# Reviewing a minibinder against a bacterial RelE/ParE family toxin

Target, a type II toxin-antitoxin system RelE/ParE family toxin: MQPPVKVLQARFYVSKSGRQPVREWLLEMTREDRQTIGEDIKTLEYCWPVGMPRCRVIKGVRHMYEVRSNISDGRTARVLFLLNGGQMVLLHGFLKKSQALPQHELEVAVGRMKEVLSHVLH

Starting binder, 64 residues: VKPVDSEEFKRRKKLFEDKVNEVVKKNGGKKPSEEDKEEIKRLFRDFSENFSDDEWKEFLAYFN

Co-folded model of the target and the binder:
Amino acid sequence: MQPPVKVLQARFYVSKSGRQPVREWLLEMTREDRQTIGEDIKTLEYCWPVGMPRCRVIKGVRHMYEVRSNISDGRTARVLFLLNGGQMVLLHGFLKKSQALPQHELEVAVGRMKEVLSHVLH
Amino acid sequence: VKPVDSEEFKRRKKLFEDKVNEVVKKNGGKKPSEEDKEEIKRLFRDFSENFSDDEWKEFLAYFN
């Protein structure tokens, strides 16, 4: 058995009802855009730590990061994730061109992060 | 037949993973270079280029 080379293991956030919002979001995208996002996530899994411009820390929210992918039509796909014990838990994905992180999108991700962390504290 | 051949898909996925491991391991476990990152992206694009919708569903199930 070869030693593991992945630095992080990506996982989808799973809601209490069993939904996986980021997985569903990826499946709704065009295959070209899905590939681009997948490439960037795979880069994080094998190459962490990865910094600006691809990945940034979310200021004010400990252990939360954002990965950005440049997709079709000049759009940016932004995925918020939690780092927890070598797991990169994909919390929320959205499309936005602006540099700012919209407060609504952050609030969604923080709510999901709190769910994940409350389960882990057991 | 539309369903994914799971054994064939698992073999293709293993091949992709082995190729990425070769890229990362060649530097004795040092942090991958920017060239290595681009190679990993290219390997993933080659692996996923002709995925059917069902193959995408199967691949993304791996994130569980």

The site spanned target helices and neighbouring strands and loops. Binder helix 1 lay against target Val5, Lys42 and Tyr46. Helix 2 followed the largely polar target stretch from Gln35 to Cys47, while helix 3 met a more hydrophobic patch around target Phe12, Leu26, Leu27 and Leu90.

All structures and binding changes came from a computational model judging predicted interfaces, not from measurement. Each round began from the best design so far, called the reference.

## 1. S48T/N64S

S48T/N64S was predicted to strengthen binding. In binder helix 2, Thr48 added a methyl group while keeping serine's hydrogen bond to target Gln35. At the binder's C-terminus, Asn64 had grazed target Gln20, whereas Ser64 brushed target Lys6, Gln9, Ala10 and Glu45. These contacts did not clearly explain the gain, and neither change was tested alone. Both were carried forward.

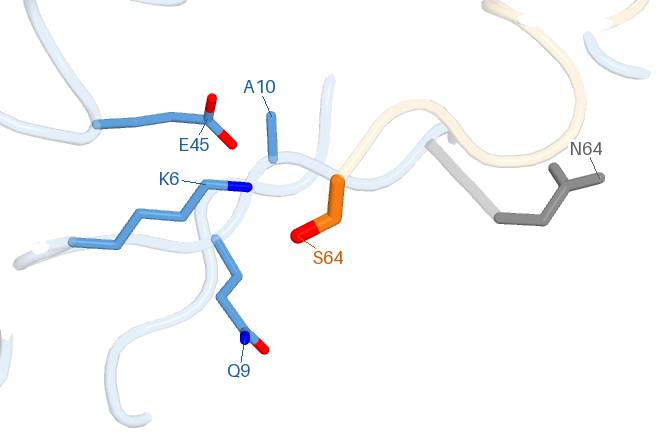
N64S near target Lys6, Gln9, Ala10 and Glu45 (blue), with the old binder laid onto the new pose, the old side chain gray and the new one orange. Here and below, any dashes link polar atoms that lie close in one sampled model; the discussion ignores those that don't recur across predictions.

## 2. R45K/W56I

R45K/W56I brought a large predicted loss and was dropped. Binder Arg45 had hydrogen-bonded to target Gln35 and Thr36 and formed a salt bridge with target Glu39. Binder Trp56 had rested against target Arg34 and Gln35. The variant could not be placed reliably. Lysine may have lacked arginine's hydrogen-bonding reach, or isoleucine the broad surface of tryptophan.

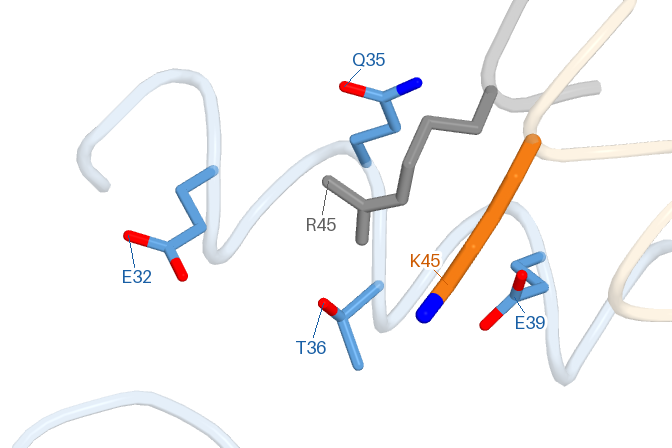
R45K with target Glu32, Gln35, Thr36 and Glu39.

## 3. N50K

N50K left predicted binding about the same and was not kept. This binder loop position had no lasting target contact with either side chain, which probably explained the tolerance. Elsewhere, binder Phe63 lost its packing against target Ile41 and Leu90.

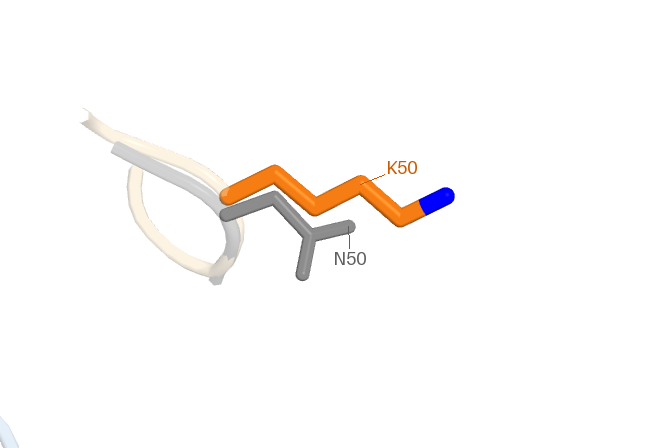
N50K, with no target residue near enough to draw.

## 4. F44Y/E49M

F44Y/E49M came out level in the prediction, so the reference stood. In binder helix 2, Tyr44 covered target Gln35, Gly38, Glu39 and Lys42 as phenylalanine had, suggesting that either ring suited this surface. Binder position 49 still only skimmed target Gln35, while binder Arg45 lost contact with that residue.

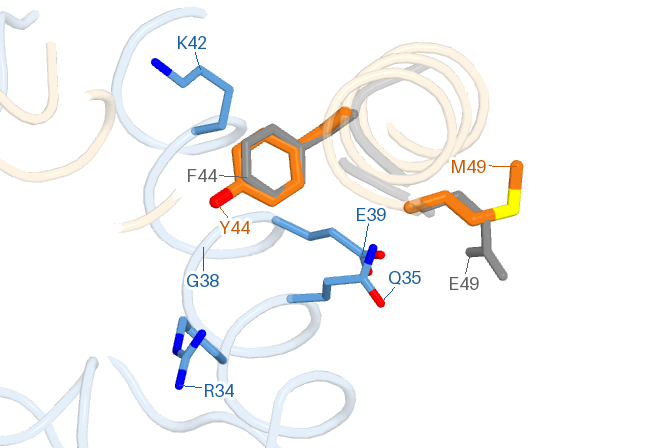
F44Y/E49M with target Arg34, Gln35, Gly38, Glu39 and Lys42.

## 5. N27S/K57E

N27S/K57E made no appreciable predicted difference and was set aside. Binder position 27 had no stable target contact before or after. Binder Glu57 retained lysine's packing against target Leu27 and its backbone hydrogen bond to target Arg23. Neither interaction required a positive side chain, which may be why charge reversal was tolerated.

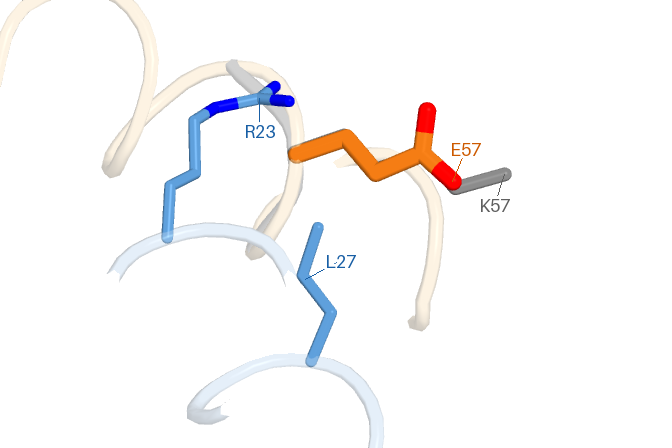
K57E beside target Arg23 and Leu27.

## 6. K41I/F44S

K41I/F44S was predicted to weaken binding greatly and was discarded. Binder Lys41 had formed a salt bridge with target Asp40, though near the like charge of target Arg54, and binder Phe44 had lain across the target helix at Gly38. No dependable bound arrangement emerged. Removing the charge, the ring or both could have been responsible.

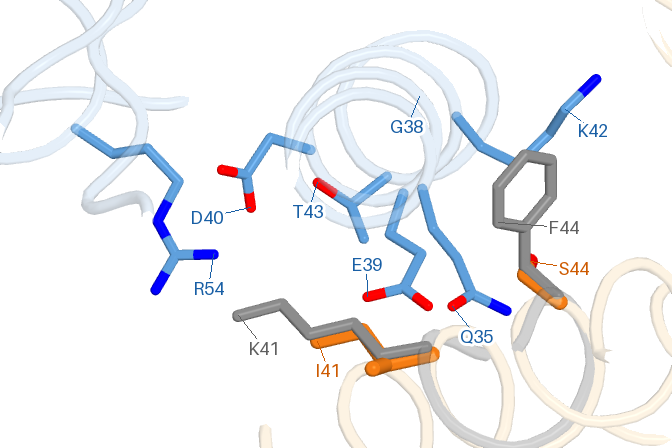
K41I/F44S with target residues including Gly38, Glu39, Asp40, Lys42 and Arg54.

## 7. K37M

With K37M, predicted binding held steady and the reference stayed. Met37, in binder helix 2, lay against target Cys47, plausibly standing in for lysine's long hydrocarbon stem. Binder Glu34 and Glu38 gained salt bridges to target Arg54, and binder Ile40 met target Thr43, without net benefit.

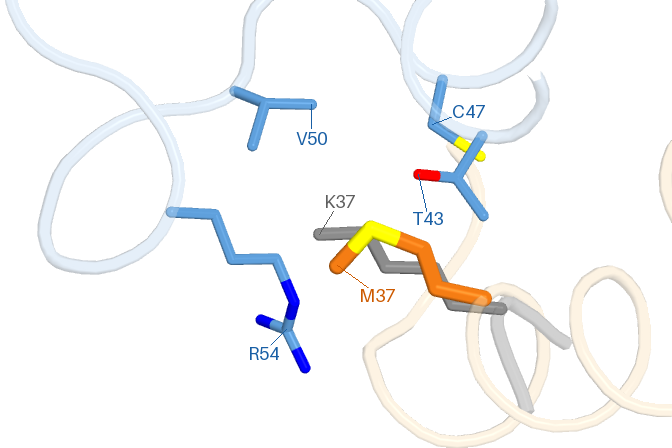
K37M with target Thr43, Cys47, Val50 and Arg54.

## 8. F51L

F51L was neutral in the prediction and was not adopted. In the binder loop before helix 3, Phe51 had made a backbone hydrogen bond to target Arg31, which Leu51 only grazed. Neither the ring nor that bond appeared essential.

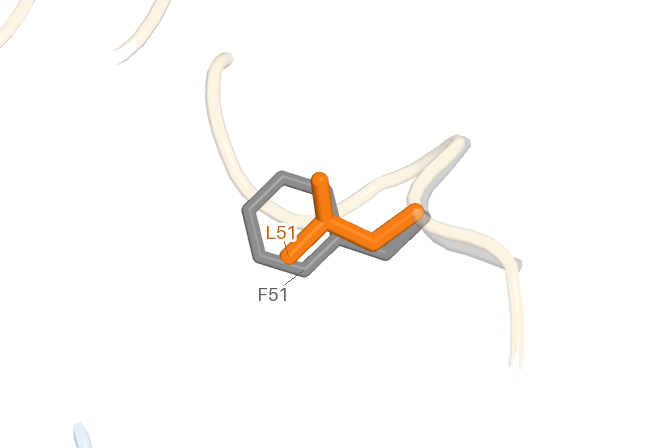
F51L, with no target residue within drawing range.

## 9. V20A

V20A came out ahead in the prediction and became part of the reference. Ala20, in binder helix 1, still touched target Tyr46. Binder Phe16 and Ile40 now packed against that ring too, and Ile40 also reached target Lys42. Binder Lys31 lost its hydrogen bond to the backbone of target Pro49, and binder Phe63 its contact with target Ile41. Alanine may have let its neighbours settle around the tyrosine, outweighing those losses.

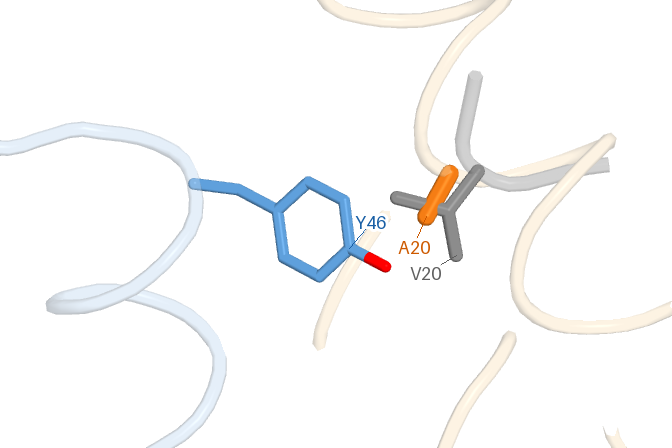
V20A beside target Tyr46.

## 10. R45N/F63R

R45N/F63R gave a predicted loss and was rejected. Binder Asn45 offered only a hydrogen bond to target Glu39 in place of arginine's network. Binder Phe63 had nestled against target Ala10, Arg11, Phe12 and Leu90, pairing backbones with Phe12, but Arg63 merely brushed Arg11. Binder Phe59 also left target Lys42. Either the lost salt bridge or a charge at a hydrophobic patch could have contributed.

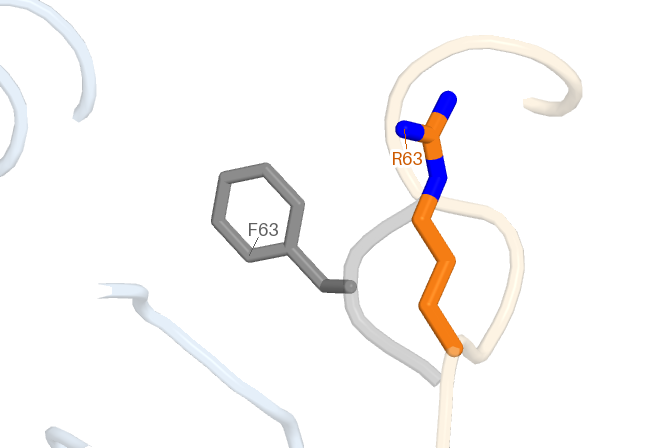
F63R, with the old binder laid onto the new pose and no target residue close enough to show.

## 11. V24L

V24L produced neither a predicted gain nor a loss, and was not retained. In binder helix 1, Leu24 kept valine's contact with target Tyr46 but not with target Val5. Either aliphatic side chain seemed adequate.

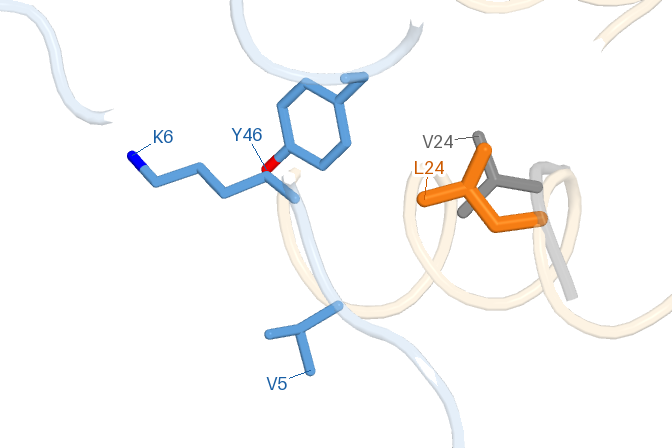
V24L with target Val5, Lys6 and Tyr46.

## 12. N21A/L60A

N21A/L60A fell far behind in the prediction and was dropped. Binder Ala21 still met target Val5. In binder helix 3, Ala60 retained target Phe12 and Arg23 but no longer reached target Leu26 and Leu27. Lost hydrophobic packing was the likelier cause, although the changes came together and binder Phe16 also left target Tyr46.

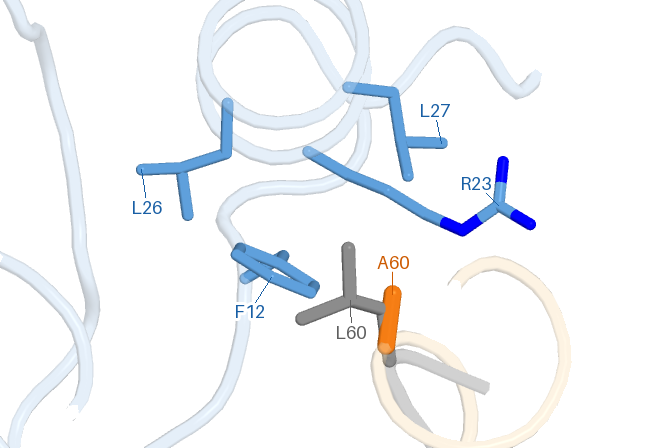
L60A with target Phe12, Arg23, Leu26 and Leu27.

## 13. A20I/E49R

A20I/E49R roughly tied with the reference in the prediction, so binder Ala20 remained. Binder Ile20 reached target Lys42 as well as Tyr46, while binder Phe16 and Ile40 gave up the contacts gained in round 9. The larger side chain may have replaced its neighbours' packing, so smallness alone did not appear necessary. Binder Arg49, like glutamate, only skimmed target Gln35.

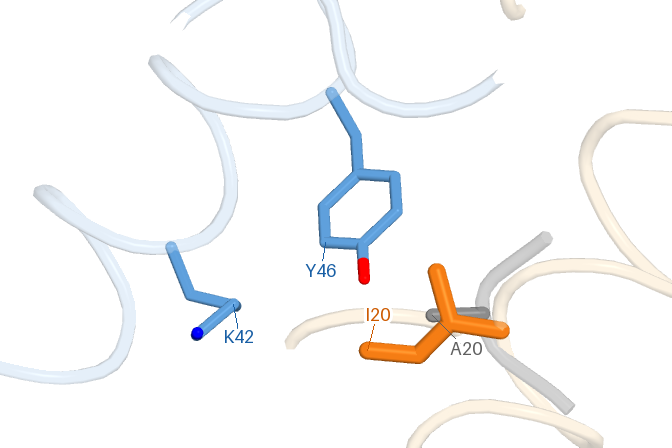
A20I beside target Lys42 and Tyr46.

## 14. K37Q/L60A

A large predicted loss followed K37Q/L60A, and neither change was kept. Binder Gln37 still met target Cys47, adding contact with target Thr43 and a hydrogen bond to target Arg54. Binder Ala60 held only target Arg23. This again pointed to the missing leucine, though L60A was not tested alone.

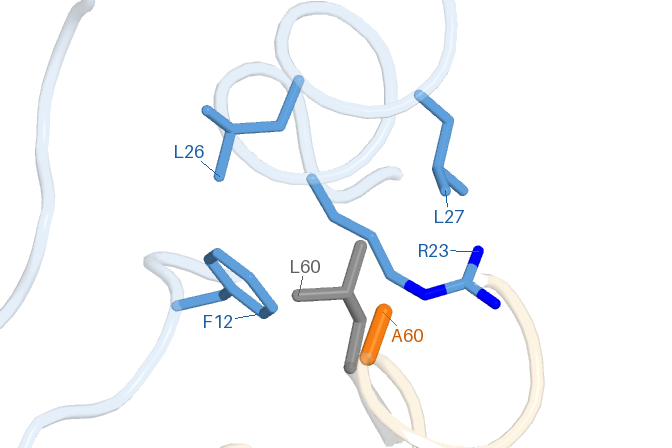
L60A near target Phe12, Arg23, Leu26 and Leu27.

## 15. K37N

K37N was predicted to weaken binding, leaving the reference in place. Binder Asn37 still touched target Cys47, and binder Glu34 gained a salt bridge to target Arg54, so the contacts did not explain the loss. Perhaps short, polar asparagine covered the cysteine less well than lysine or methionine.

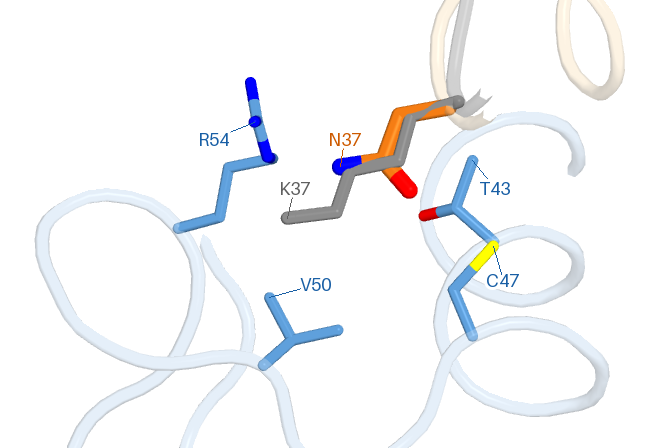
K37N with target Thr43, Cys47, Val50 and Arg54.

## 16. R45P

R45P came out far behind in the prediction and was discarded. The variant had no trustworthy placement on the target. Proline could not reproduce arginine's bonds to target Gln35, Thr36 and Glu39 and, lacking a backbone amide hydrogen, may also have distorted binder helix 2.

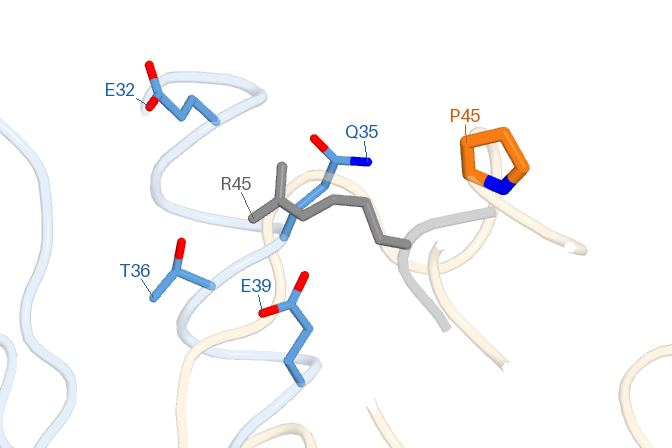
R45P laid onto the earlier design's pose, with target Glu32, Gln35, Thr36 and Glu39.

## The final design and what the target wants

The best design carried V20A/S48T/N64S, from rounds 1 and 9. It came out ahead of the start in the prediction, with a confidently modelled interface in which binder Ser64 hydrogen-bonded to target Gln20.

Final sequence: VKPVDSEEFKRRKKLFEDKANEVVKKNGGKKPSEEDKEEIKRLFRDFTENFSDDEWKEFLAYFS

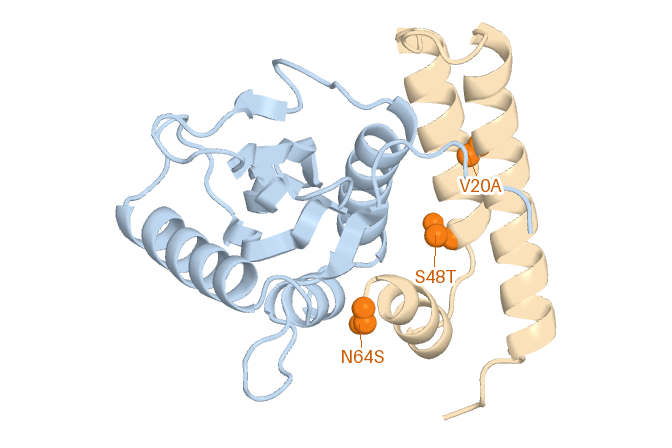
The whole final complex, target pale blue and binder pale orange, with the V20A/S48T/N64S side chains as orange spheres.

The predictions favored a polar network flanked by hydrophobic packing. In binder helix 2, that meant arginine at 45 facing target Glu39, lysine at 41 facing target Asp40, an aromatic ring at 44 and a hydroxyl at 48 for target Gln35. In helix 3, they favored bulky hydrophobic residues: binder Trp56 against target Arg34 and Gln35, and binder Leu60 and Phe63 around target Phe12. Most of this evidence came from paired changes, leaving individual contributions uncertain.

Around target Tyr46, the predictions favored nonpolar cover, with alanine ahead of valine at binder position 20 and isoleucine apparently comparable to alanine. Binder position 37 accepted long side chains such as lysine or methionine, while 27, 49, 50, 51 and 57 tolerated the substitutions tried. The predictions argued against proline at 45 and asparagine at 37 and, less directly, against shortening binder Arg45, stripping bulk from 44, 56 or 60, or putting a charge at 63.